# Nanobody mutations against a biliverdin-producing heme oxygenase

This site on the biliverdin-producing heme oxygenase from Rhodospirillaceae poses a mixed chemical problem. Carboxylates, histidines and exposed backbone lie beside leucines, so a binder has to cover nonpolar surface while replacing the hydrogen bonds that polar groups lose when water leaves. All structures and outcomes here are predictions, with no measured affinities behind them.

Target sequence: MTVHPDLTASSAAGDEAALSTPDDADRAGGDPVLMARLRAATRDVHDALHEHHALGDLLAPSLGARRYRHILECFDGFLAAAEREVLVPADGWFAANGFHRVSRRYDLARDLTDLREAGAAPPPEPAPERPPGGLGVAPGEGAALGVLYVVEGSRLGGRGLARHLGRALPRSSAMATRFLGSPGVDIGAHWRQVGALINTLGRDPARADAAVGAACAAFSALTAWFDEAP

Starting nanobody: QVQLVESGGGLVQPGGSLRLSCAASGFTVSTHAMTWVRQAPGKGPEWIATIFKDGHINYADSTKGRFTISRDNAKNTLYLQMTSLKPEDTALYYCARGGNFQLDLGGFKYRGPGTQVTVSS

Numbering is sequential along each chain and follows no antibody scheme. Each design is compared with the parent, meaning the best design up to that point.

## F101Y

Phe101 in the binder's CDR3 rests against target His50, Leu59 and Leu161. With tyrosine here, the design ranks worse. Tyr101 keeps the same partners, so the contacts alone do not explain the drop, although placing a hydroxyl beside leucines may carry a desolvation cost.

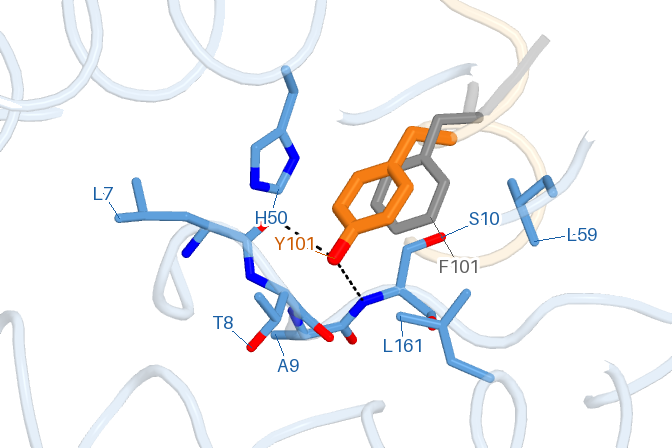
F101Y, with the old side chain in gray, the new one in orange and target residues, including His50, Leu59 and Leu161, in blue. Only one of the repeated predictions is pictured each time, with dashes for its possible hydrogen bonds; a bond that most other predictions lack is treated as absent in the text.

## H32K

His32 in CDR1 lies against target Glu51 and hydrogen-bonds to it. Replacing it with lysine is expected to hurt badly, and no reliable binding pose emerges. Lysine could complement the glutamate's charge, but its long, flexible chain probably cannot reproduce the fit of the imidazole ring.

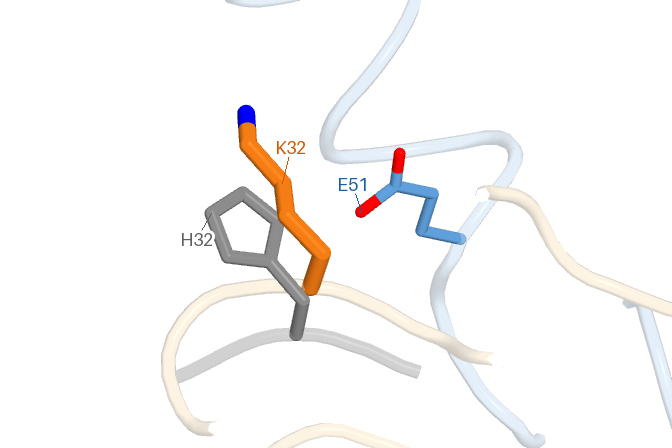
H32K beside target Glu51.

## D54Y

This mutation puts tyrosine in place of CDR2 Asp54, which hydrogen-bonds to target His53. The ranking is essentially unchanged, and the parent stays. The pose shifts, and Tyr54 only grazes target Asp227. The lost hydrogen bond seems dispensable, though the movement complicates that reading.

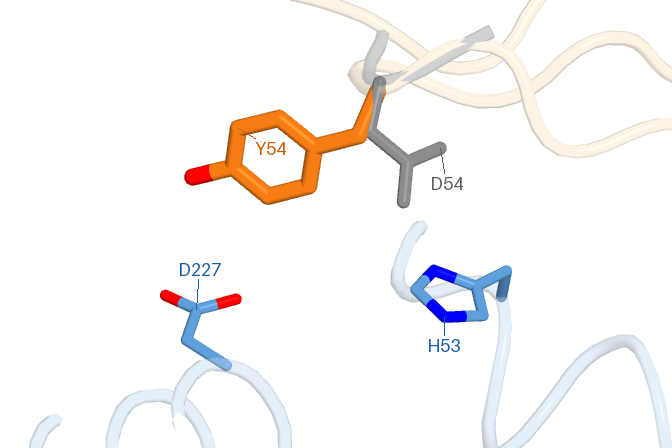
D54Y with target His53 and Asp227.

## G99S

Gly99 in CDR3, which only brushes target His50 and Glu51, becomes serine. The modelled interface improves, and G99S is carried forward.

Ser99 hydrogen-bonds to the backbone of target His50. Nearby, binder Gln102 gains contact with His50, while binder Phe101 loses contact with target Leu59. The new bond is the likely benefit, and replacing a flexible glycine may also steady the loop.

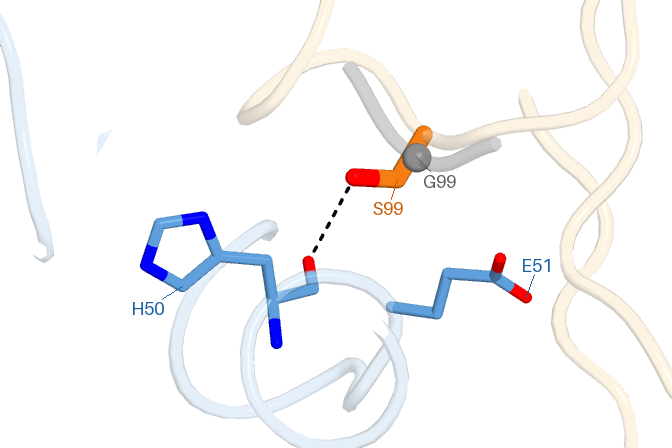
G99S next to target His50 and Glu51.

## N100E

Asn100 in CDR3 sits against target Gly56 and hydrogen-bonds to its backbone. The glutamate design ranks far worse and has no trustworthy pose. Glutamate is longer and charged, and it lacks the amide's hydrogen-bond donor. Any of these differences could spoil a close approach to the target backbone.

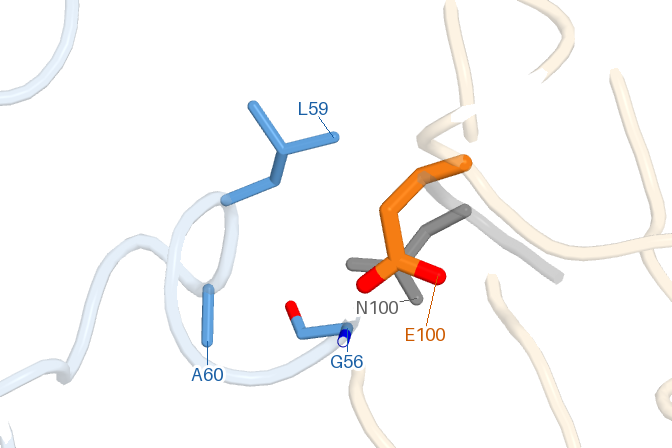
N100E with target Gly56, Leu59 and Ala60.

## A33V

Ala33 in CDR1 touches target Glu51 and makes a backbone hydrogen bond with it. With valine in its place, the modelled interface deteriorates sharply, leaving no dependable pose. The branched side chain probably needs more room than is available and pushes the bonding partners apart.

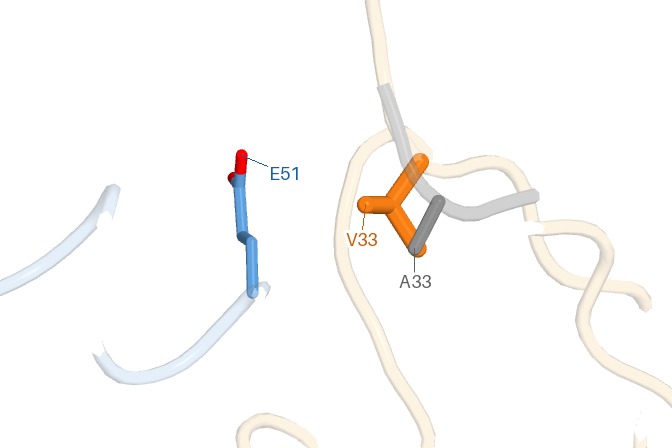
A33V beside target Glu51.

## L105D

Leu105 in CDR3, in contact with target Val3 and His50, is changed to aspartate. The design ranks about level with the parent and is not kept. Asp105 only skims target Met1 and His50, while binder Phe52 gains contact with target Gly56. Tolerance of such a different side chain suggests that the leucine contributes little.

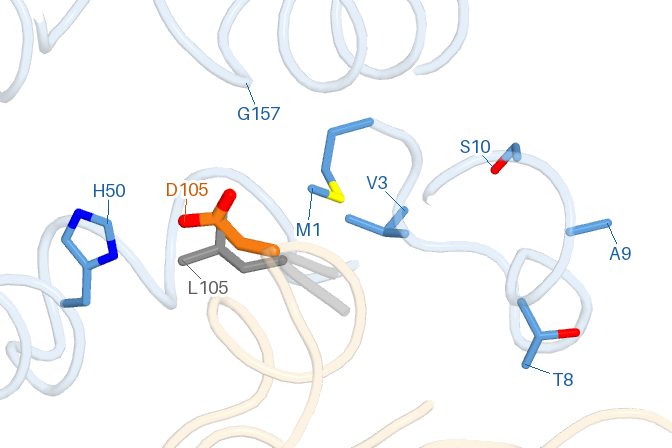
L105D among target residues including Met1, Val3 and His50.

## N100P

Proline now replaces binder Asn100, the hydrogen-bond partner of the target Gly56 backbone. The mutation is expected to hurt severely, and the nanobody cannot be placed with confidence. Proline removes the side-chain amide and restricts the backbone, so both bonding and loop shape may suffer.

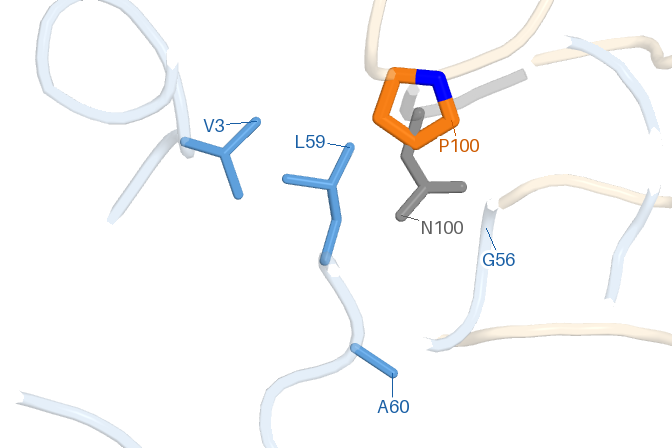
N100P with target Val3, Gly56, Leu59 and Ala60.

## N100I

Isoleucine takes the place of the same asparagine opposite target Gly56. This design ranks far below the parent, with no credible pose. Isoleucine is roughly similar in size, but it branches close to the backbone and its side chain cannot hydrogen-bond. Nonpolar bulk appears to be no substitute for the amide.

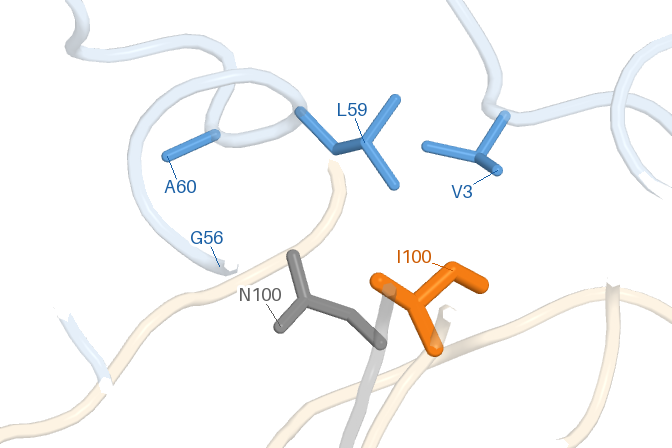
N100I with target Val3, Gly56, Leu59 and Ala60.

## L105M

Binder Leu105, which leans on target Val3 and His50, becomes methionine. The design ranks better, making G99S+L105M the parent.

Met105 retains only the His50 contact, so the contacts offer no clear explanation. An unbranched, flexible chain may simply settle more easily here.

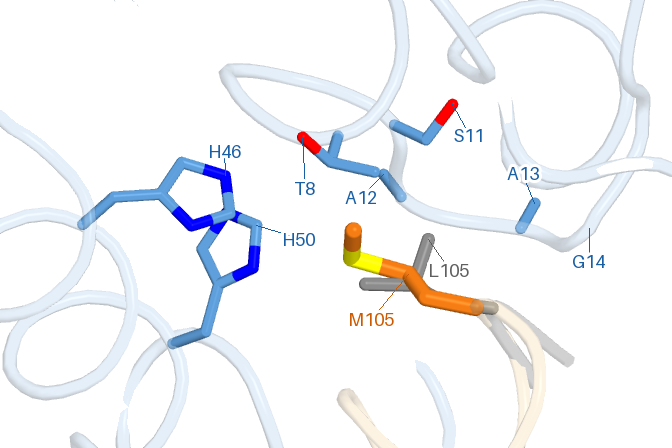
L105M near target residues including His46 and His50.

## D104F

Asp104 in CDR3 lies against target Leu59 and is mutated to phenylalanine. The modelled interface improves greatly, and the parent becomes G99S+L105M+D104F.

Phe104 keeps the Leu59 contact and extends to target Leu7, Gly160, Leu161 and His164. Binder Met105 also picks up target Gly157. The gain probably has two sources: a carboxylate that is costly to dehydrate leaves a largely nonpolar patch, and a broad ring covers that patch instead.

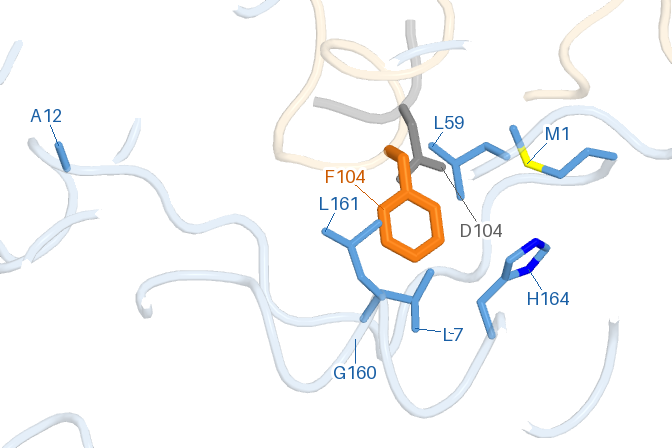
D104F with target residues including Leu7, Leu59, Gly160, Leu161 and His164.

## F104N

Asparagine replaces binder Phe104, which spans target Leu7, Leu59, Gly160, Leu161 and His164. The result ranks worse, so phenylalanine stays. Asn104 reaches only Leu7 and Leu59. Because it is neutral and close to aspartate in size, the comparison suggests that the ring contributes something beyond the removal of charge.

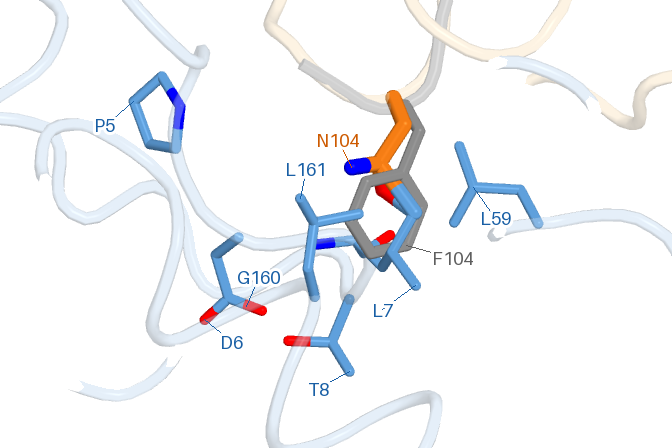
F104N with target residues including Leu7, Leu59, Gly160 and Leu161.

## N58L

Asn58 in CDR2 hydrogen-bonds to target Asp57 and touches Ala60. Leucine here makes little difference to the ranking and is not adopted. In a shifted pose, Leu58 meets target Gly56 and Ala60, while binder Phe52 loses Gly56. The new nonpolar contact may roughly offset what is given up.

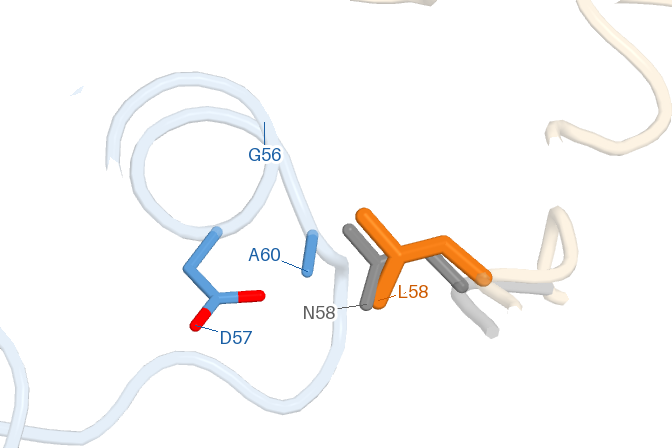
N58L beside target Gly56, Asp57 and Ala60.

## N100P on the G99S+L105M+D104F parent

In this parent, binder Asn100 still contacts target Gly56 and bonds to its backbone. When proline replaces it, the modelled interface deteriorates severely.

This time there is a pose to inspect. Pro100 touches target Leu59, the Gly56 interactions are gone, and binder Asn58 loses target Ala60. Together with the glutamate and isoleucine designs, this points to a specific need for asparagine's short amide, even with more contact elsewhere in CDR3.

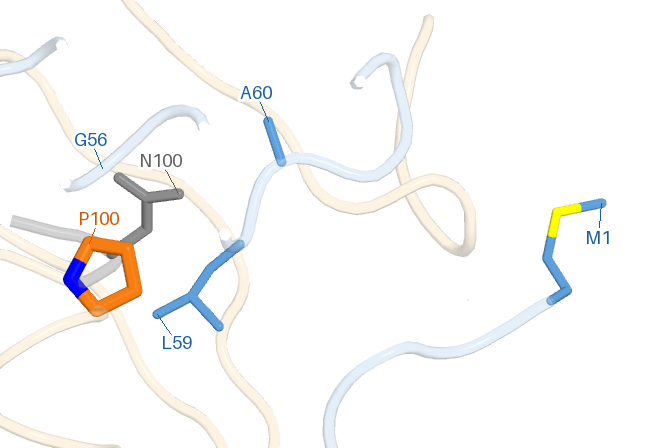
N100P with target Met1, Gly56, Leu59 and Ala60.

## F101H

Binder Phe101, now surrounded by target His50, Leu55, Leu59 and Leu161, is changed to histidine. The design ranks far worse.

His101 keeps those neighbours and even adds a hydrogen bond to His50, but the pose shifts. As with tyrosine, a more polar ring seems poorly suited to this leucine-rich surface, and the extra bond apparently fails to repay the cost of burying it.

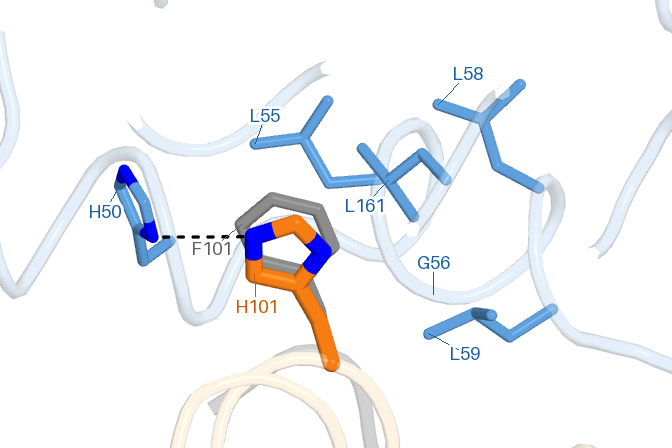
F101H among target residues including His50, Leu55, Leu59 and Leu161.

## F52R

Phe52 in CDR2 lies across target Glu51, His52, His53 and Gly56. An arginine here is expected to hurt a great deal, and the parent stands.

Arg52 holds on to His53 alone. The pose moves, separating binder Trp47 from target Pro61, binder Asn58 from target Ala60, and binder Phe104 from target His164. These scattered losses suggest that the flat ring helps seat the whole nanobody, which a positive charge does not achieve despite the nearby carboxylates.

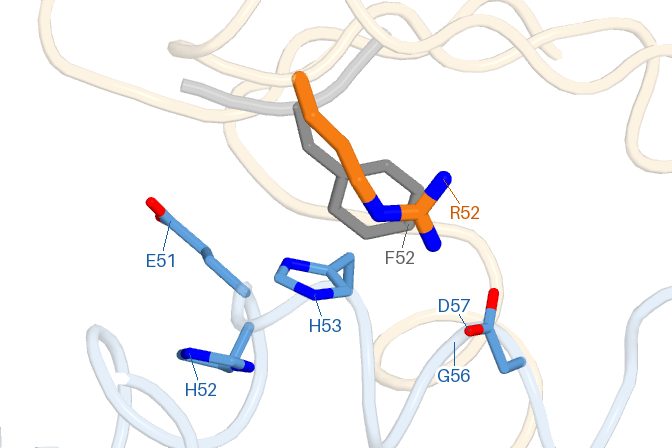
F52R with target Glu51, His52, His53, Gly56 and Asp57.

## G99S+L105M+D104F

The best design overall combines these CDR3 mutations. It ranks far better than the start, and its interface is predicted with confidence.

Final nanobody: QVQLVESGGGLVQPGGSLRLSCAASGFTVSTHAMTWVRQAPGKGPEWIATIFKDGHINYADSTKGRFTISRDNAKNTLYLQMTSLKPEDTALYYCARGSNFQLFMGGFKYRGPGTQVTVSS

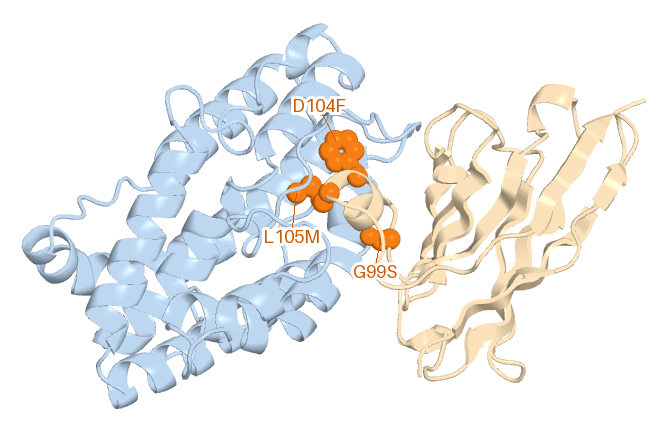
The whole final complex, with the target in pale blue, the binder in pale orange and the side chains that differ from the start as orange spheres.

## What this target wants from a binder

The predictions favor nonpolar aromatic rings over the patch around target Leu59 and Leu161, supplied by binder Phe101 and Phe104. Methionine is preferred at neighbouring position 105, for less obvious reasons. Against the target backbone they favor short polar side chains, with binder Ser99 bonding to target His50 and binder Asn100 to target Gly56. Around target Glu51, the preferred binder residues are histidine at 32, a small alanine at 33 and phenylalanine at 52. Binder positions 54 and 58 look more forgiving, though each has been probed with just one substitution.

The predictions argue against more polar rings at binder position 101, small polar residues at 104, extra bulk at 33 and replacing the asparagine at 100. They also discourage trading the rings at 32 and 52 for long cationic chains: even beside the target's acidic residues, a close fit appears to matter more than opposite charge.